The target is 2,4-dihydroxyhept-2-ene-1,7-dioic acid aldolase from Gammaproteobacteria, or possibly one domain of it.

Target sequence: MADCSAVIATSNGLGYLKKLCIHFAQKVEADWQDHSGYVQFAMGRCELSATDGQLAVRCRADNDHDLQLVADTVKSHFDRFAVRDRLVLHWD

Starting nanobody, numbered sequentially rather than by an antibody scheme: QLQLVESGGGLVQAGGSMRLSCAASGSISIDLMGWHRQAPGKQRELVAAISRSGTYDDDSVKGRFTISRDNTKNTVYLQMNSLKVEDTAVYYCARKLSGGPGFPYWGQGTQVTVSS

A model of the two together, with the target as the first chain:
């Protein structure tokens, strides 16, 4: 089991969480409830939580190759959604 | 087998308001429900969604469209205010069952035409 995580400082963490979850829900199992959300990809899973002032993102998969696929997909979408706020997701 | 039936579309002047309804044949209380639209020559796009605990509205309609749900009537609504000609499209209701992928259930669509 491989994982990676990131924390993004933003006052719009819940907004990004919802946008990511609903975007992927059109194709895969994904949803949000309160301040938490998830996306179940075929090759792994991404979990999100929004707290005051930040968005936390954790991805996991069975191996490093699948983790990279999940992480790259999540990062590319977040970065595109967050262009106006000039935010970029950096994995820890 | 779940059915979704949209209604409420039609012709409206720019600046006006319209409310769309989506009647479901069964309970929708825990489902993710969405309103999508497709303008001529454009891809279908999600404009609003409602889950068990909250709502989402796309940036293109932010502040103008409101999704809501009446679980006693198994109906989802889209209140559209401050309508613009750019909102002209066929609007579709879609349903995602809890624990399932994608939006497998769609209505037939209802036309909304906004005139200048």
């Amino acid at each position: 089991m491989a994982d990676c995580s990131a924390v993004i400082a933003t006052s719009n963490g819940l907004g990004y969480l919802k946008k990511l979850c609903i975007h992927f829900a059109q194709k895969v199992e994904a949803d949000w409830q309160d301040h938490s959300g998830y996306v179940q990809f075929a090759m792994g899973r991404c979990e999100l939580s929004a707290t005051d002032g930040q968005l936390a993102v954790r991805c996991r998969a069975d191996n490093d190759h699948d983790l990279q696929l999940v992480a790259d997909t999540v990062k590319s979408h977040f970065d595109r959604f967050a262009v106006r706020d000039r935010l970029v997701l950096h994995w820890d | 087998q779940l059915q979704l039936v949209e209604s409420g579309g039609g012709l409206v002047q720019a600046g006006g308001s319209m409310r769309l309804s989506c009647a479901a044949s069964g309970s929708i209380s825990i489902d993710l429900m969405g309103w999508h639209r497709q303008a001529p020559g454009k891809q279908r796009e999600l404009v609003a969604a409602i889950s068990r605990s909250g709502t989402y509205d796309d940036d293109s309609v932010k502040g103008r469209f409101t999704i809501s749900r009446d679980n006693t009537k198994n109906t989802v609504y889209l209140q559209m205010n401050s309508l613009k000609v750019e909102d002209t499209a066929v609007y579709y209701c879609a349903r995602k069952l809890s624990g399932g992928p994608g939006f497998p259930y769609w209505g037939q669509g209802t036309q909304v035409t906004v005139s200048s």

All structures and outcomes below are computed predictions, plausible but untested by experiment.

## Variant 1

The binder edit Gly100→His, in CDR3, has a positive predicted effect and gives the new working design. Position 100 keeps its backbone hydrogen bond to target Glu29, and the neighbouring Gly99 gains one to the same residue. Histidine may therefore help indirectly, by restraining a flexible loop.

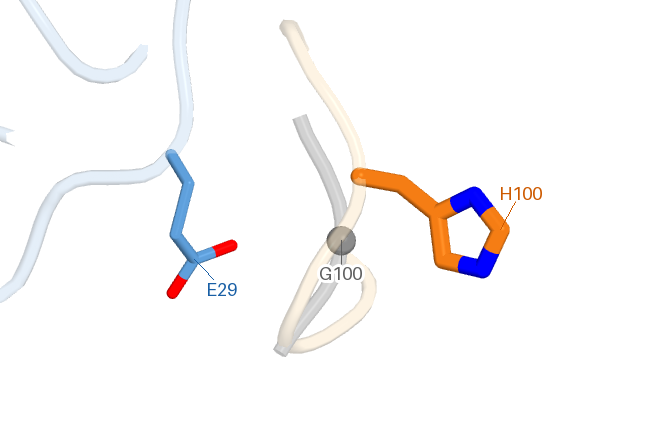
Gly100→His beside target Glu29, with the old residue in gray, the new side chain in orange and the target in blue. In every panel, a dashed line is a polar contact in that particular model; a bond that most other predictions lack is treated as absent in the text.

## Variant 2

For Lys96→Gln/Pro101→Asp, both in CDR3, the predicted effect is strongly negative. In the working design, Lys96 hydrogen-bonds to the backbone of target Ala25 and Val28, while Pro101 rests against Val28. The variant cannot be placed reliably on the target, so its contacts offer no explanation.

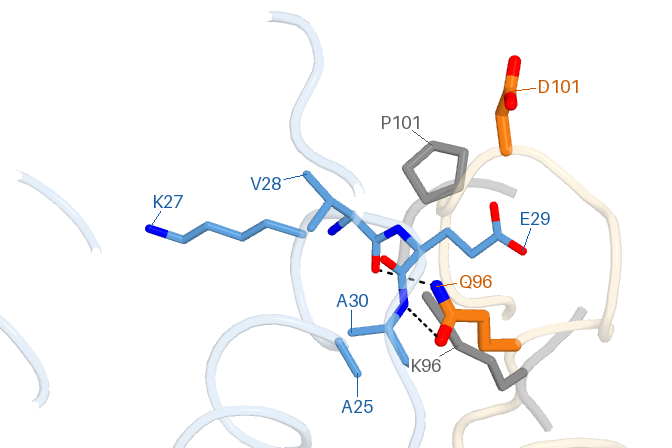
Lys96→Gln/Pro101→Asp with target Ala25, Lys27, Val28, Glu29 and Ala30.

## Variant 3

Lys96→Gln/Ser98→Lys has a negative predicted effect. Glutamine preserves the hydrogen bonds to the target backbone but no longer packs against target Ala25, and binder His100 loses its bond to target Glu29. Position 98 only grazes Glu29 with either side chain, which suggests that the cost arises at position 96.

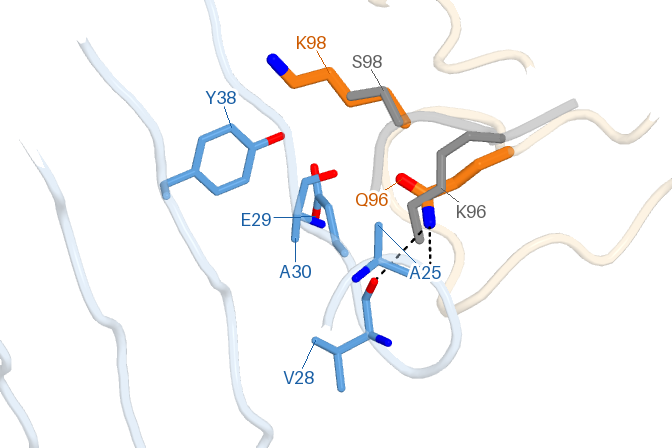
Lys96→Gln/Ser98→Lys near target Ala25, Val28 and Glu29.

## Variant 4

With Gly54→Ser/Ser98→Lys the predicted effect is positive, and both edits enter the working design. Gly54, in CDR2, hardly reaches target Trp32, whereas the small, polar serine packs against it and hydrogen-bonds to both Trp32 and target Lys18. Binder Lys98 stays peripheral, and Pro101 loses its packing against target Val28. The contacts point to serine as the source of the gain, although it is not tested alone.

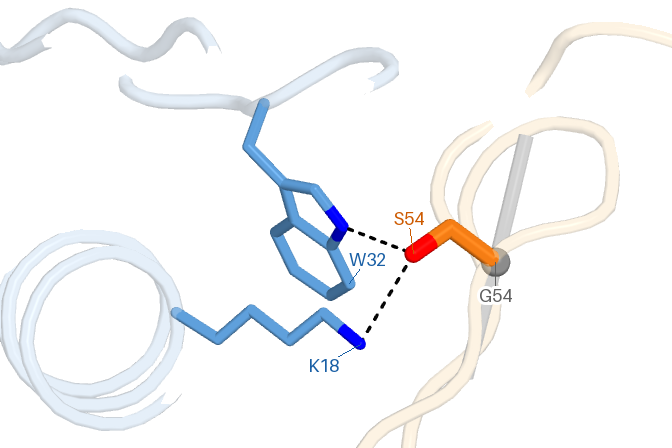
Gly54→Ser with target Lys18 and Trp32.

## Variant 5

The predicted effect of Ser51→Thr, in CDR2, is negative. Serine hydrogen-bonds to target Asp31 and to the backbone of target Trp32. Threonine still lies against Trp32 but makes neither bond, perhaps because its extra methyl group forces the hydroxyl out of position.

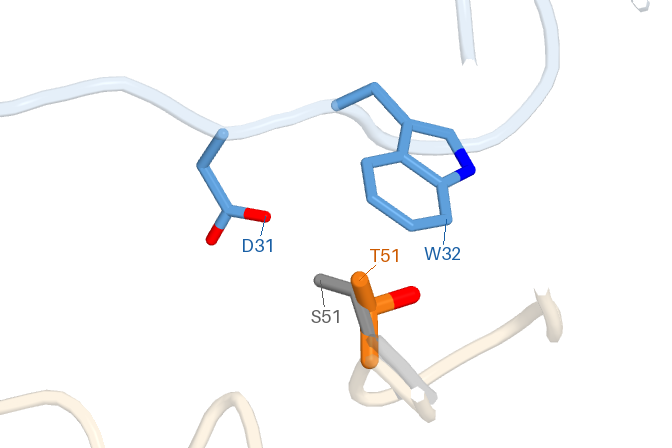
Ser51→Thr beside target Asp31 and Trp32.

## Variant 6

Tyr56→Asn/Gly102→Ile produces a large negative predicted effect. The ring of Tyr56, in CDR2, spans target Lys19, Ile22 and Trp32, while Gly102, in CDR3, skims the target from Ala25 to Val28. No dependable binding orientation emerges for the variant. Lost aromatic packing and added bulk in the loop are both plausible causes.

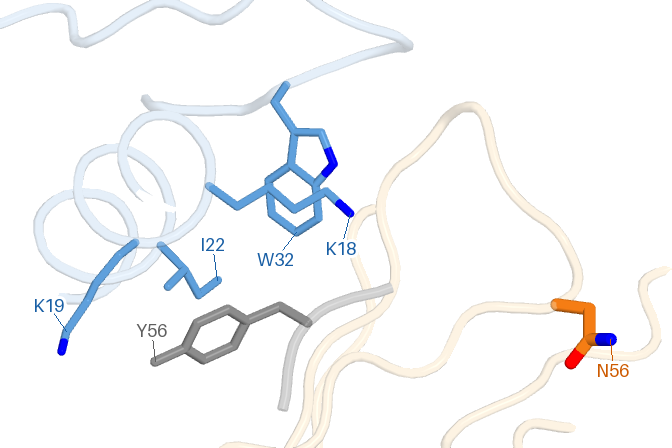
Tyr56→Asn, superimposed on the earlier design's pose, with target Lys18, Lys19, Ile22 and Trp32.

## Variant 7

For Gly102→Arg alone, the predicted effect is strongly negative. Arginine finds no stable partner. Although binder Pro104 now meets target Gln26, binder Leu32 loses its packing against target Ile22 and Asp31, and binder Arg52 its hydrogen bond to target Gln33. These losses in other loops suggest that glycine's small size or backbone freedom helps the whole binder to seat.

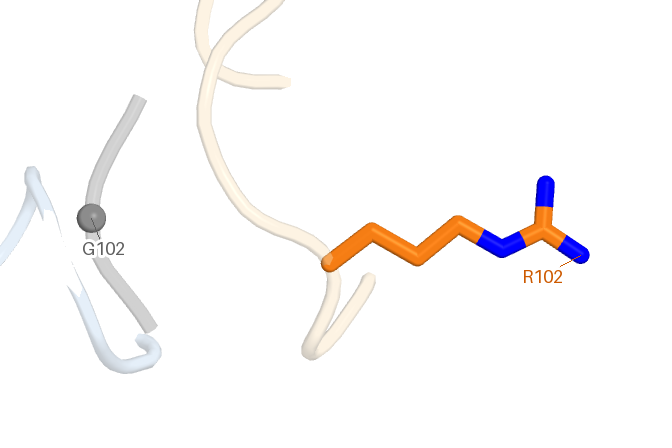
Gly102→Arg, with the old binder superimposed on the new pose and no target residue near enough to draw.

## Variant 8

The CDR3 pair Pro101→Leu/Phe103→Pro gives a negative predicted effect. Position 101 remains marginal, but the packing of Phe103 against target Ala25 and Gln26 dwindles to a slight touch on Gln26. Elsewhere, binder Arg52 trades its bond to target Gln33 for a salt bridge with Asp31, and binder Tyr56 parts from target Trp32. Removing the aromatic ring from the target helix is the likelier cause.

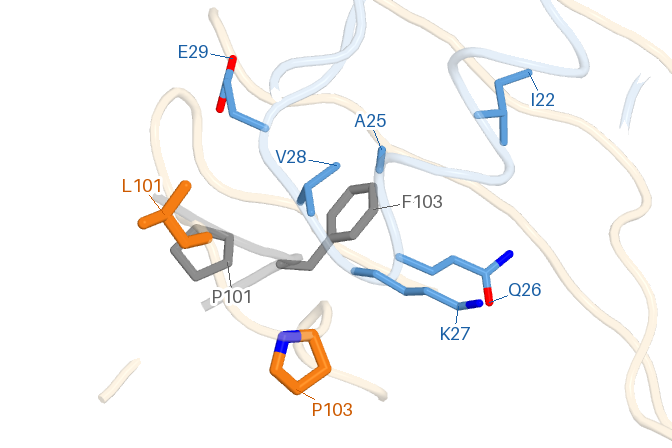
Pro101→Leu/Phe103→Pro with target Ile22 and Ala25 through Glu29.

## Variant 9

Ser54→Tyr/His100→Phe is strongly negative in its predicted effect. Tyrosine lies across target Trp32, Gln33 and Asp34 but forfeits serine's hydrogen bonds to Lys18 and Trp32. Phe100 also lacks the backbone bond to target Glu29. Broader packing apparently cannot replace these polar contacts, though the share of each edit is unknown.

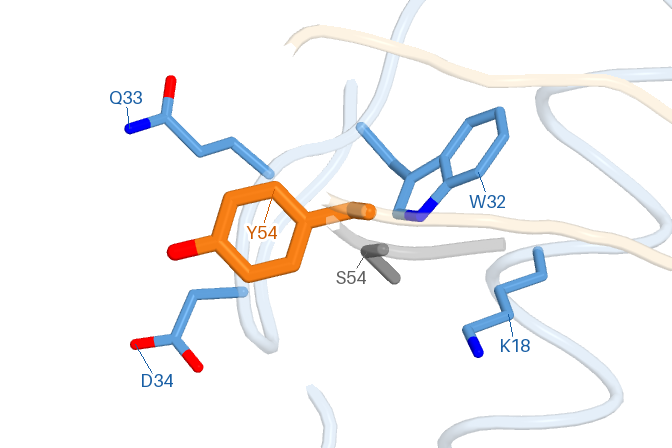
Ser54→Tyr with target Lys18, Trp32, Gln33 and Asp34.

## Variant 10

At the end of CDR3, Pro104→Gly has an essentially neutral predicted effect. Neither residue holds a lasting contact with the target, and the working design keeps proline.

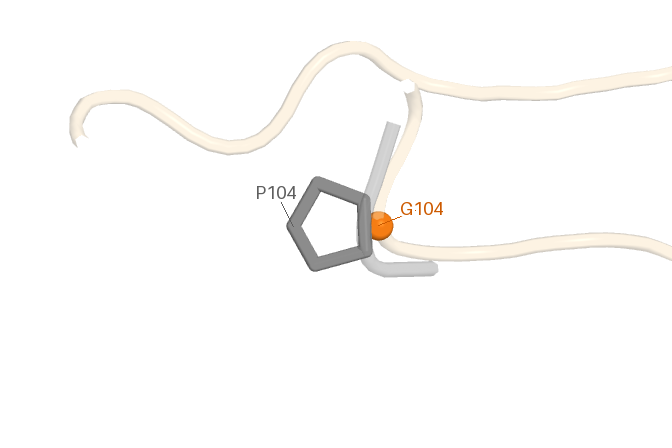
Pro104→Gly, with no target residue close enough to draw.

## Variant 11

For the CDR2 edits Ser54→Met/Thr55→Asp, the predicted effect is strongly negative. Methionine packs against target Leu14, Trp32 and Asp34 but, like tyrosine, gives up serine's hydrogen bonds. Position 55 keeps its backbone bond to target Lys18. This again suggests a preference for a small polar residue at 54, although the new charge at 55 may contribute.

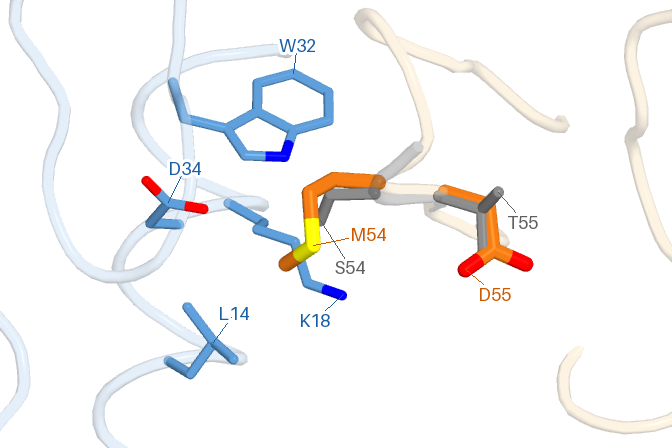
Ser54→Met/Thr55→Asp with target Leu14, Lys18, Trp32 and Asp34.

## Variant 12

The single edit Lys96→Val has a large negative predicted effect. Valine's short, nonpolar side chain cannot hydrogen-bond to the backbone of target Ala25 and Val28, and it settles against Gln26 instead. The binder shifts, and its Leu32, Arg52 and Tyr56 each lose a contact. Gains such as a salt bridge from binder Lys98 to target Asp31 do not compensate, implying that Lys96 anchors the orientation.

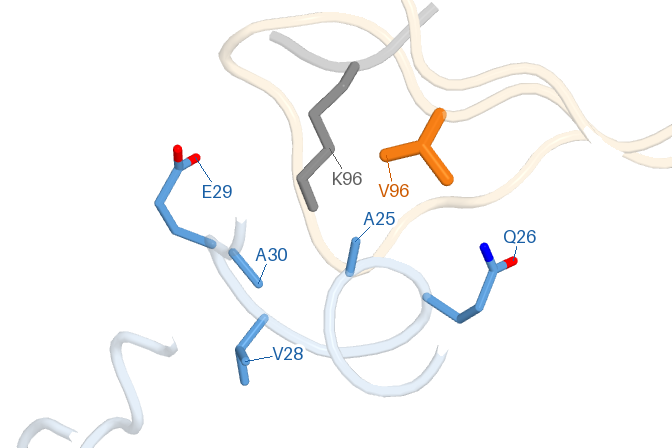
Lys96→Val near target Ala25, Gln26 and Val28.

## Variant 13

Gly99→Tyr/Gly102→His has a strongly negative predicted effect. In the working design, the Gly99 backbone bonds to target Glu29 and Gly102 sits lightly against the end of the target helix. The variant's placement is too uncertain to assign contacts. The outcome fits a need for glycine at 102, but Tyr99 could also disturb the loop.

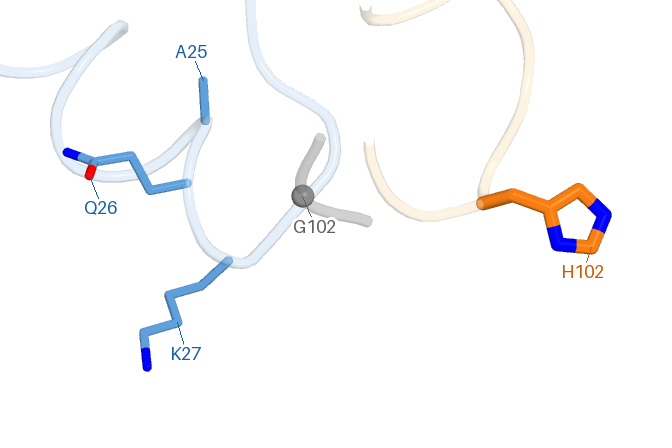
Gly102→His, superimposed on the earlier design's pose, with target Ala25, Gln26 and Lys27.

## Variant 14

With Lys96→Gln/His100→Gly, the predicted effect is negative. Glutamine again keeps the bonds to the target backbone without packing against Ala25, and Gly100 makes no bond to target Glu29. Binder Arg52 and Ser54 also lose their bonds to target Gln33 and Lys18, respectively. Because the second edit reverses an earlier gain, the decline cannot be assigned to glutamine alone.

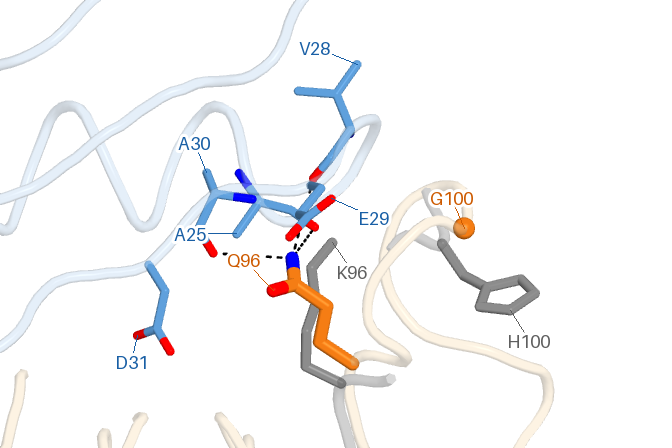
Lys96→Gln/His100→Gly near target Ala25, Val28 and Glu29.

## Variant 15

Thr55→Ala/Lys96→Arg yields a negative predicted effect. Alanine retains the backbone bond to target Lys18. Arginine keeps the positive charge but leaves target Ala25 and Val28 for the Ala30 backbone and a salt bridge with Asp31, while binder Arg52 and His100 lose their hydrogen bonds. Lysine's reach and shape thus seem to matter beyond its charge, though a cost from alanine is not excluded.

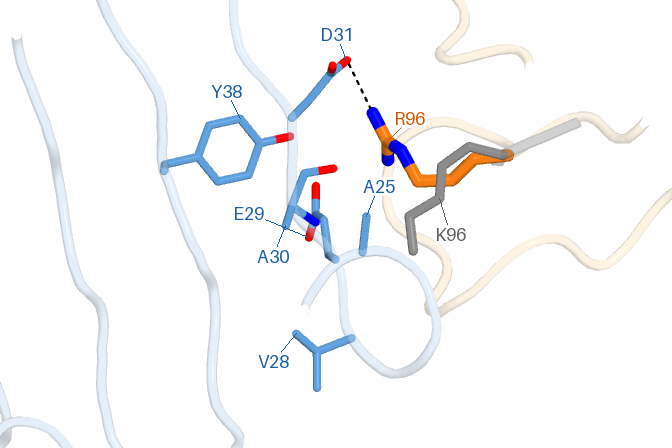
Lys96→Arg with target Ala25, Val28, Ala30 and Asp31.

## Variant 16

The predicted effect of Ile30→Thr/Pro101→Asp is positive, and both edits are kept. Binder position 30, in CDR1, has no persistent contact before or after. Where Pro101 only brushes the target, aspartate packs against Val28 and hydrogen-bonds to the Glu29 backbone. Binder Gly102 gains a backbone-to-backbone bond with target Val28, and binder Lys96 adds packing against Glu29. Replacing the rigid proline probably lets CDR3 follow the target loop more closely, although neither edit is isolated. Asp101 also occurs in variant 2, so that setback may reflect Gln96 or the different sequence context.

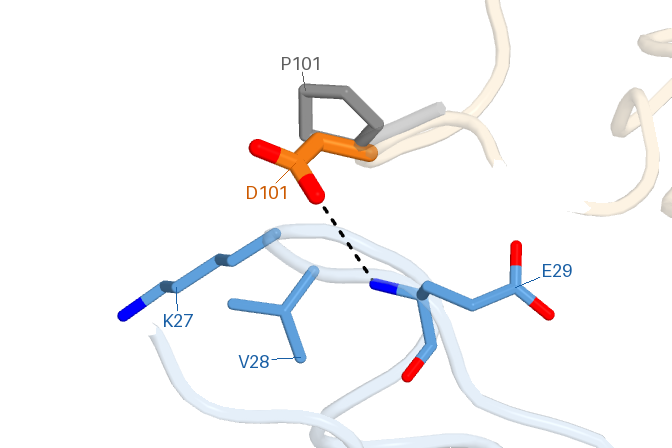
Pro101→Asp with target Lys27, Val28 and Glu29.

## The resulting design

The best design overall is variant 16: QLQLVESGGGLVQAGGSMRLSCAASGSISTDLMGWHRQAPGKQRELVAAISRSSTYDDDSVKGRFTISRDNTKNTVYLQMNSLKVEDTAVYYCARKLKGHDGFPYWGQGTQVTVSS

It carries Ile30→Thr/Gly54→Ser/Ser98→Lys/Gly100→His/Pro101→Asp. Relative to the start, the combined predicted effect is strongly positive, and the interface is modelled with moderate confidence.

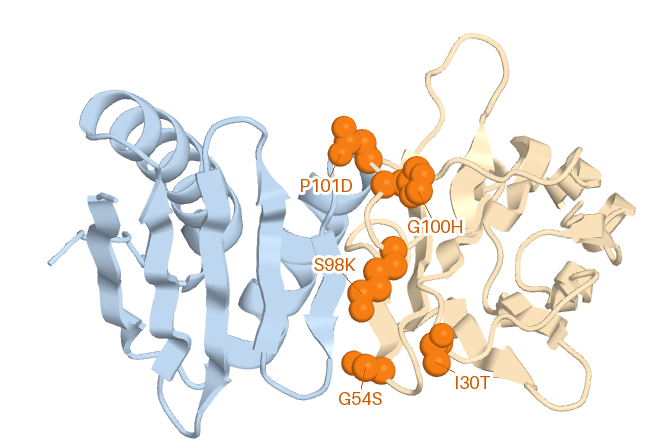
The whole final complex, with the target in pale blue, the binder in pale orange and side chains that differ from the start as orange spheres.

The predictions favor a binder that covers the target helix around Ile22 and Gln26 with hydrophobic and aromatic side chains. Binder Leu32, Leu46, Ala49, Tyr56 and Phe103 provide this surface, beside a salt bridge from binder Asp59 to target Lys19. Of these, only Tyr56 and Phe103 are edited, each in a pair that fares worse. Near target Trp32, the preference is for small hydrogen-bonding side chains, with serine at binder positions 51 and 54.

In CDR3, the predictions favor lysine at 96 to reach the backbone of target Ala25 and Val28, and Gly99, His100, Asp101 and Gly102 to hydrogen-bond along target Val28 and Glu29. They disfavor branching at binder position 51, bulk at 54 or 102, loss of the aromatic rings at 56 and 103, and replacement of Lys96, even where the new residue makes contacts of its own.